Substitutions in a minibinder against a Cro/Cl family transcriptional regulator

The starting design is a helical minibinder of 85 residues, set against a Cro/Cl family transcriptional regulator. Every structure and binding outcome described here is computed, and none is measured.

Target sequence: MQRIPLKDFVTKVGQLKAATALRMSQGGISKALKAGREVYVTEFDDGSFEAEEVKPFPAQPQRLAG

Starting design: SMKRRILFEALYEFFKHSDETGRVDENELQKMLSTLRLMLKLGVSLDEMIEVTREVYAALGITDEDEINAAIQLVKEAVEEVKAQ

Backbone model:
Amino acid sequence: MQRIPLKDFVTKVGQLKAATALRMSQGGISKALKAGREVYVTEFDDGSFEAEEVKPFPAQPQRLAG
Amino acid sequence: SMKRRILFEALYEFFKHSDETGRVDENELQKMLSTLRLMLKLGVSLDEMIEVTREVYAALGITDEDEINAAIQLVKEAVEEVKAQ
Repeated sequence: MQRIPLKDFVTKVGQLKAATALRMSQGGISKALKAGREVYVTEFDDGSFEAEEVKPFPAQPQRLAG
Repeated sequence: SMKRRILFEALYEFFKHSDETGRVDENELQKMLSTLRLMLKLGVSLDEMIEVTREVYAALGITDEDEINAAIQLVKEAVEEVKAQ
């Protein structure tokens, strides 16, 4: 069982497989990556995938790059 | 041409629904794959399918190149999938 960043998952399996496996549109995946969201994908032994997002605790506003 | 119009409508319906919902609808996906299979049988090139994908994104008002390139890559992969069938 291996946990990898969303960007690496998309590179590895492609846009179509990533979209269908995660049940997200390719546009949604692209937006999440552009926003810098920390999403990780785990492949389970049965070949299924699960994504999880890491967020700060407590929640904090995003800082704009200067 | 009528082939190009049919292709445009199929891709437009798929990407519009995906953009509006944030998800891939299985029915729309299968309809798109069936249309791509038909277009290949009728001699439509991958390059033409890429051009139509860009036109679809323009019609949707989505101009971000990263999103457009992701959609083009998805179409390329879908074409390869239907060729393997």

Target residues are labelled as such throughout, and all others belong to the binder. Phe15 in helix 1, Tyr57 in helix 3 and Leu74 in helix 4 gather around target Gln26, with Tyr57 supplying a hydrogen bond. Leu74 also touches target Leu16, and Gln73 lies against target Gln15. Nearby, Glu77 meets target Gly14 and Gln15 and hydrogen bonds to the backbone of target Gln15 and Leu16.

In the loop after helix 1, Gly22 pairs its backbone with that of target Ser25. Asp19 forms a salt bridge with target Lys31, which Glu67 also touches, while Asp64 and Asp66 form salt bridges with target Lys34. This design is the initial reference, the best so far against which a variant is compared.

The first variant changes aspartate 19 to leucine, replacing the helix 1 partner of target Lys31. The predicted verdict is a loss. No reliable bound arrangement emerges, which suggests that a hydrophobic side chain is a poor substitute for an acid beside this lysine.

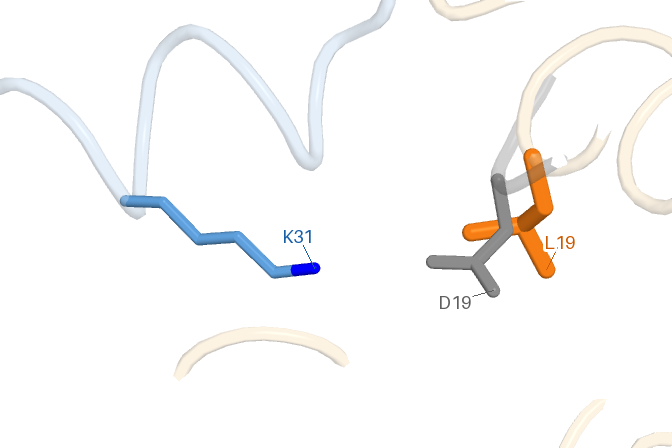
Aspartate 19 to leucine beside target Lys31, with the old side chain gray, the new one orange and the target blue. Only one of the repeated predictions is pictured each time, with dashes for its possible hydrogen bonds; only those that persist from model to model count as bonds in the text.

Glycine 22 to aspartate adds a side chain where the loop bonds to target Ser25. Think of it as a predicted upgrade to binding, and the new reference. The backbone bond persists, and Ser18 gains hydrogen bonds to target Gln26 and the backbone of target Gln26 and Gly27. Asp66, Glu67 and Leu74 lose their links to target Lys34, Lys31 and Leu16, respectively. Aspartate is less flexible than glycine and may settle the loop in a shape that positions Ser18 well.

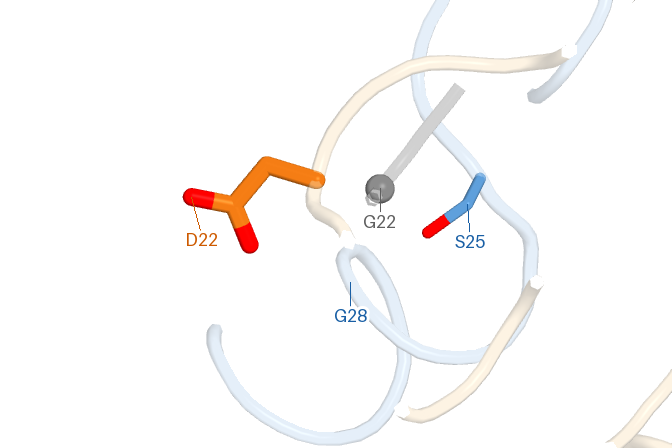
Glycine 22 to aspartate, with target Ser25 and Gly28.

Leucine 74 to arginine alters a helix 4 residue now resting on target Gln15 and Gln26. Checked in silico, it looks like a large downgrade. The binder cannot be placed with confidence, probably because a long, charged side chain is hard to accommodate near hydrophobic target Leu16.

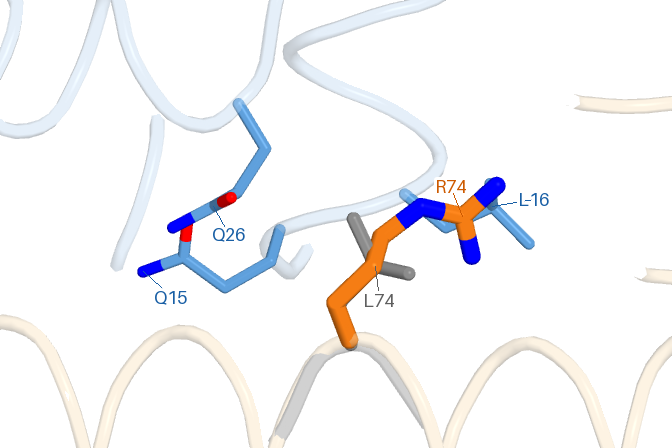
Leucine 74 to arginine, laid onto the earlier design's pose, with target Gln15, Leu16 and Gln26.

The next variant combines serine 18 to tyrosine with valine 24 to aspartate. Ser18, in helix 1, bonds to target Ser25, Gln26 and Gly27, while loop residue Val24 touches target Arg23 and pairs with its backbone. Predicted affinity is flagged as sharply down. Tyr18 keeps the backbone bond to target Ser25 and leans on target Ser25 and Gln26, but loses the other hydrogen bonds. Asp24 adds contact with target Met24, and helix 4 picks up target Leu16. Losing the serine's bonds is a plausible cause, though the two effects are not separated.

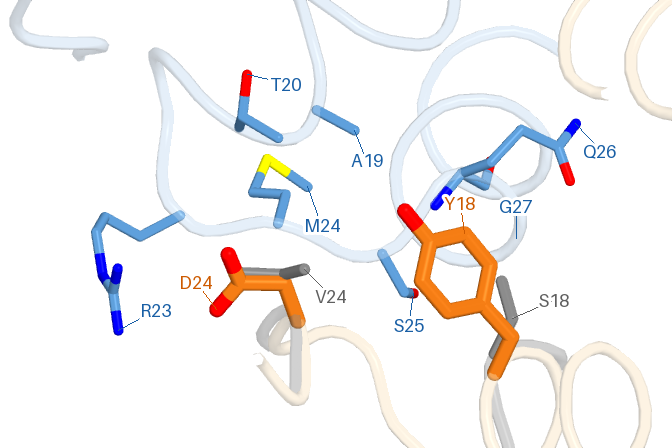
Serine 18 to tyrosine and valine 24 to aspartate, with target Arg23 through Gly27.

Serine 18 to phenylalanine changes only the residue bonded to target Ser25, Gln26 and Gly27. Relative to the reference, computed affinity decreases greatly. No dependable pose is found. The ring has no hydroxyl to offer and is probably too large to sit so near the target backbone.

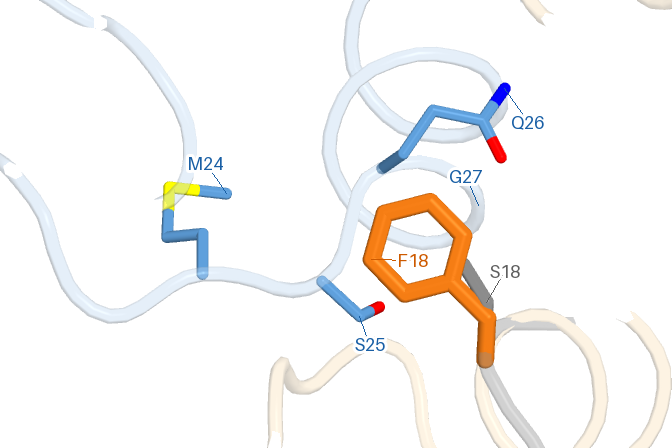
Serine 18 to phenylalanine, laid onto the earlier design's pose, with target Met24 through Gly27.

Serine 18 to tryptophan places an indole at the same site beside target Gln26. My read of the prediction is a large loss in affinity. Placement is again uncertain. Tryptophan can donate a hydrogen bond, but probably not from within the space a serine occupies.

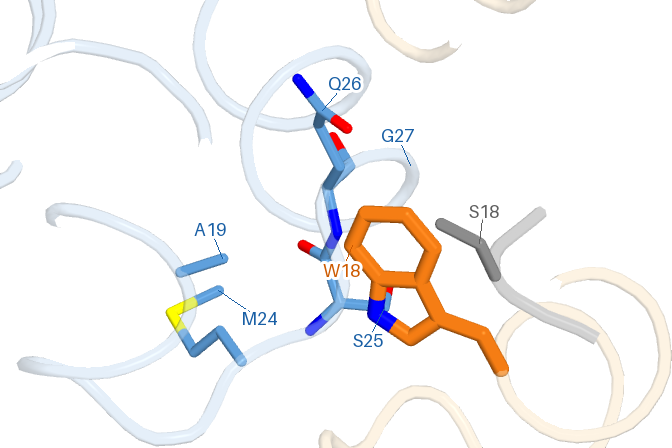
Serine 18 to tryptophan, with target Ala19 and Met24 through Gly27.

Serine 18 to lysine and aspartate 22 to tyrosine together change two residues whose backbones bond to target Ser25. The computed verdict is a heavy loss. Lys18 only grazes target Ser25, Gly27, Gly28 and Lys31, and Tyr22 hardly reaches target Arg23 through Ser25. Asp19 and Thr21 lose their backbone bonds to the target, while His17 bonds to target Ser25 and Glu20 forms a salt bridge with target Arg37. The segment seems to slip into a different register, and either substitution could contribute.

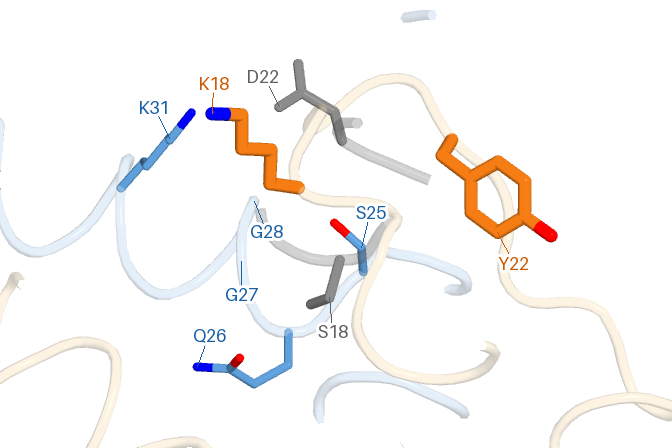
Serine 18 to lysine and aspartate 22 to tyrosine, with target Ser25 through Gly28 and Lys31.

Serine 18 to glutamine, beside target Gln26, comes with aspartate 64 to tryptophan, at a loop position salt-bridged to target Lys34. Think of the pair as a major downgrade to predicted binding. The model gives no trustworthy complex. Glutamine may be too long to mimic serine, and tryptophan removes a charge pair, but their shares of the loss are unknown.

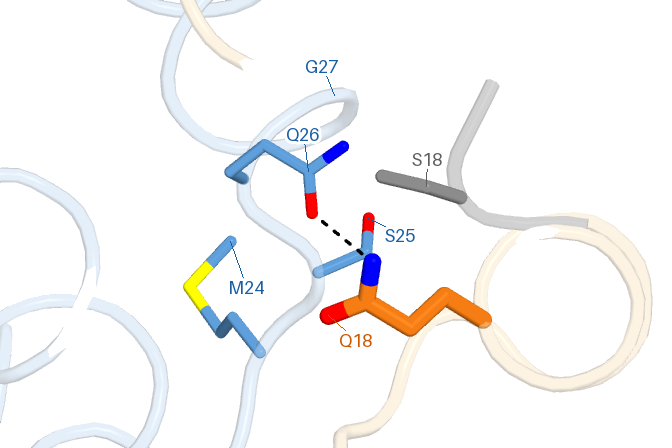
Serine 18 to glutamine, with target Met24 through Gly27.

Leucine 74 to isoleucine moves the branch point of the side chain touching target Gln15 and Gln26. In silico, this looks like a severe downgrade. Ile74 keeps both contacts and adds target Leu16, while Val24 loses its backbone bond to target Arg23. Branching near the helix backbone may shift the binder's seating, but the contacts do not fully explain so large a drop.

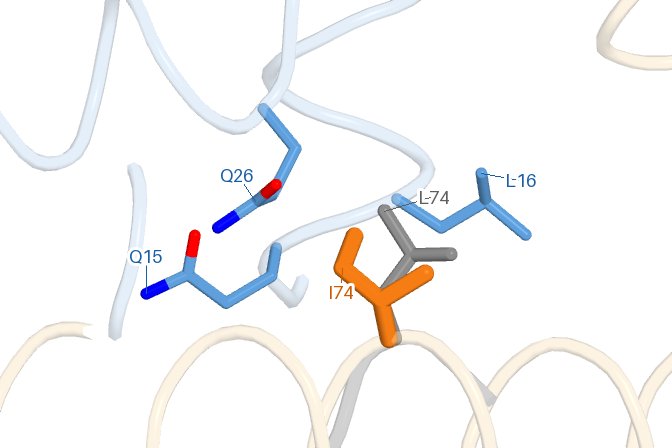
Leucine 74 to isoleucine, with target Gln15, Leu16 and Gln26.

Phenylalanine 15 to leucine replaces the helix 1 ring lying against target Gln26. The flag on predicted affinity is down. Leu15 only brushes that glutamine, and Ser18 loses its bonds to target Gln26 and Gly27. Salt bridges from Asp22 to target Lys31 and from Asp66 to target Lys34 appear but do not compensate. The ring may help hold the serine in place.

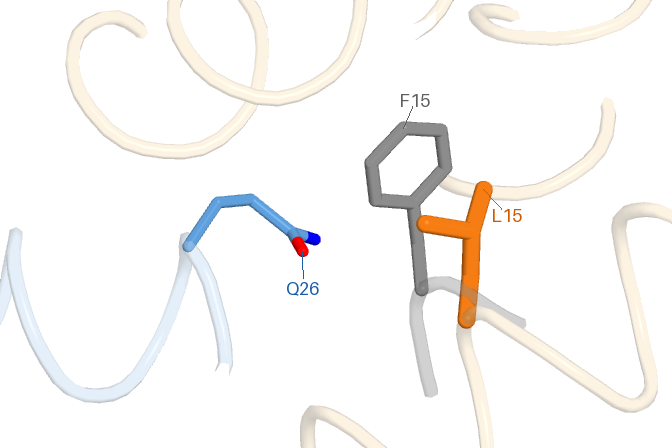
Phenylalanine 15 to leucine, with target Gln26.

Aspartate 19 to glutamate lengthens a residue that now has a backbone hydrogen bond with target Lys31. Against the reference, modelled affinity decreases steeply. Glu19 and Asp22 both form salt bridges with that lysine, and Asp66 with target Lys34, yet Ser18 again lets go of target Gln26 and Gly27. The serine's hydrogen bonds appear to be worth more than the added charge pairs.

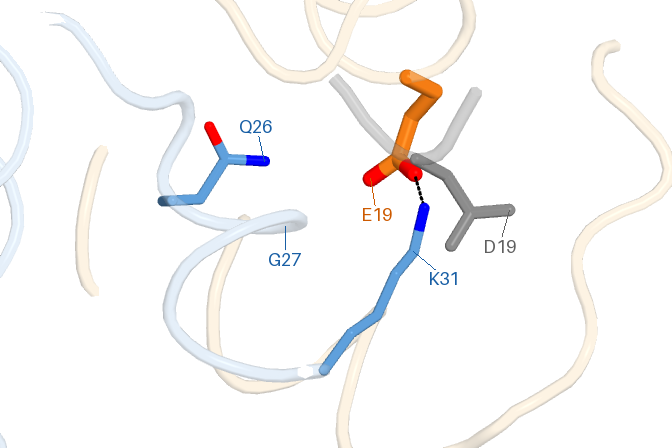
Aspartate 19 to glutamate, with target Gln26, Gly27 and Lys31.

Leucine 74 to phenylalanine puts a ring at the position contacting target Gln15 and Gln26. My read is a gain in predicted affinity, and Phe74 joins Asp22 in the reference. The ring spans target Gln15, Leu16 and Gln26. Leu29 and Glu81 also reach target Leu16, and Glu67 meets target Lys34. Since isoleucine touches the same three residues, the benefit probably comes from the ring's shape and broader surface.

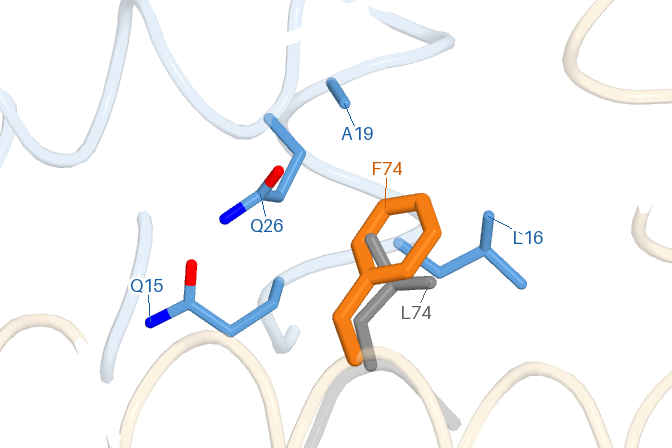
Leucine 74 to phenylalanine, with target Gln15, Leu16, Ala19 and Gln26.

Aspartate 19 to glutamate returns on this reference, where Asp19 still has its backbone bond with target Lys31. The modelled verdict is a loss. Glu19 keeps that bond and no other contact changes, so the contacts leave this result unexplained.

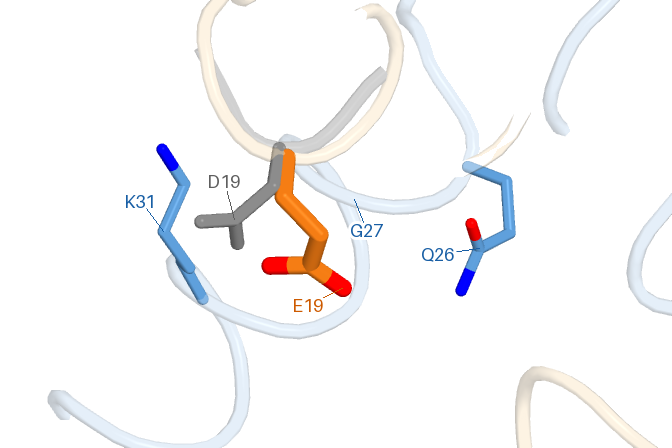
Aspartate 19 to glutamate, shown near target Gln26, Gly27 and Lys31.

Phenylalanine 15 to threonine is paired with glutamate 77 to aspartate. Phe15 touches target Gln26, while Glu77 meets target Gly14 and Gln15 and bonds to the backbone of target Gln15 and Leu16. Think of this as an expected downgrade to binding. Asp77 preserves those bonds, but Thr15 makes no lasting contact, Ser18 loses a bond to target Gln26, and Leu29 leaves target Leu16. The result resembles the earlier removal of the Phe15 ring, although the shorter acid may also contribute.

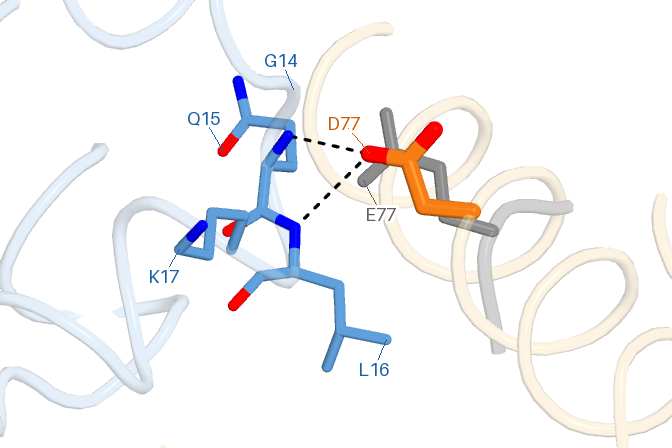
Glutamate 77 to aspartate, with target Gly14 through Lys17.

Serine 18 to histidine and valine 24 to alanine change the partners of target Ser25 through Gly27 and of target Arg23, respectively. Checked computationally, they look like a large downgrade. His18 makes backbone bonds with target Ser25 and Gly27 but none with target Gln26. Ala24 keeps the valine's contacts and adds target Met24, Asp19 forms a salt bridge with target Lys31, and Glu67 leaves target Lys34. The missing serine is the likelier cause, given the single substitutions at that position.

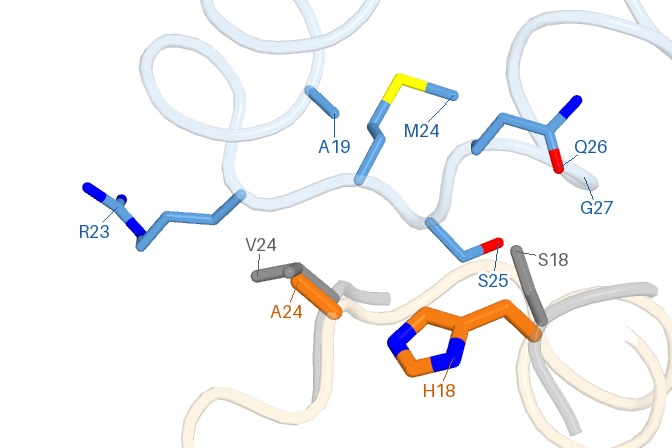
Serine 18 to histidine and valine 24 to alanine, with target Ala19 and Arg23 through Gly27.

Valine 24 to leucine, against target Arg23, accompanies glutamate 65 to lysine, at a helix 4 position with no persistent target contact. Predicted affinity increases over the reference, and both substitutions are carried forward. Leu24 retains the backbone bond and lies across target Thr20, Arg23 and Met24, while Lys65 finds no stable partner. The leucine's longer nonpolar reach is a plausible reason, but an indirect effect of the charge reversal cannot be excluded.

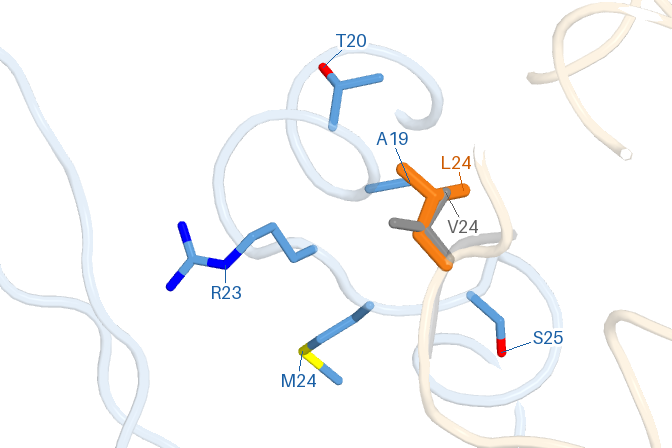
Valine 24 to leucine, with target Ala19, Thr20 and Arg23 through Ser25.

Binder arginine 23 to proline is combined with phenylalanine 74 to leucine. The loop arginine only skims target Arg23 through Ser25, while Phe74 covers target Gln15, Leu16 and Gln26. Computed affinity is flagged as far down. Both new residues keep the same neighbours, but Phe15 leaves target Gln26, and Ser18 trades its bonds to target Ser25 and the target Gln26 backbone for bonds to target Lys31. Leucine has already fared worse than phenylalanine here, and proline may add to the cost by reshaping the loop.

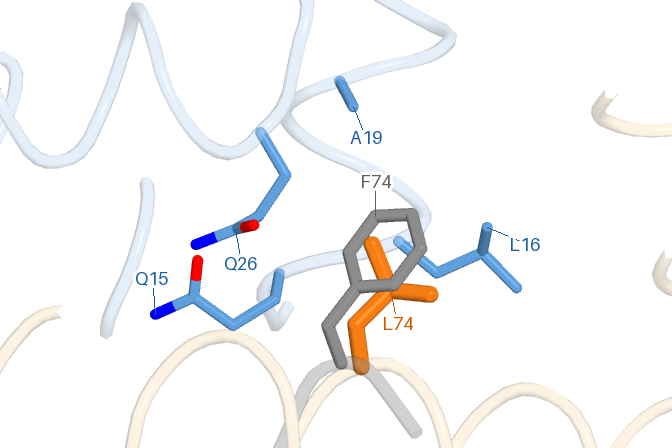
Phenylalanine 74 to leucine, with target Gln15, Leu16, Ala19 and Gln26.

The best design overall carries glycine 22 to aspartate, valine 24 to leucine, glutamate 65 to lysine and leucine 74 to phenylalanine. It is predicted to bind far better than the start, and its interface is modelled with confidence.

Final design: SMKRRILFEALYEFFKHSDETDRLDENELQKMLSTLRLMLKLGVSLDEMIEVTREVYAALGITDKDEINAAIQFVKEAVEEVKAQ

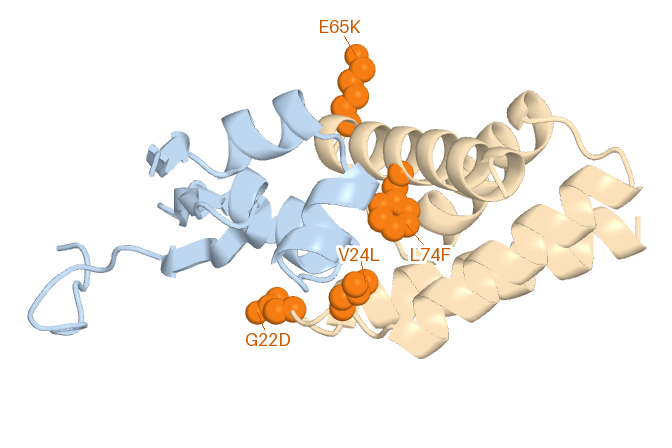
The whole final complex, with the target pale blue, the binder pale orange and side chains that differ from the start as orange spheres.

The predictions favor a binder that surrounds target Gln26 with a small hydroxyl at position 18, aromatic rings at 15 and 74, and a hydrogen bond from Tyr57, which is not varied. They also favor a loop that makes backbone bonds to target Ser25 through Thr21 and Asp22, and to target Arg23 through position 24. Aspartate is preferred to glycine at 22, and leucine appears to suit 24, though it is tested only alongside Lys65. On helix 4, Phe74, Glu77 and Glu81 cover target Leu16, with the acid at 77 bonding to the target backbone. Asp19 and Asp64 meet target Lys31 and Lys34.

The predictions disfavor larger residues at 18, smaller nonaromatic ones at 15, leucine or glutamate at 19, and arginine or isoleucine at 74. Proline at binder position 23 is suspect, though never tested alone. In these models, extra salt bridges to the target's lysines do not make up for disturbing the hydrogen bonds of Ser18.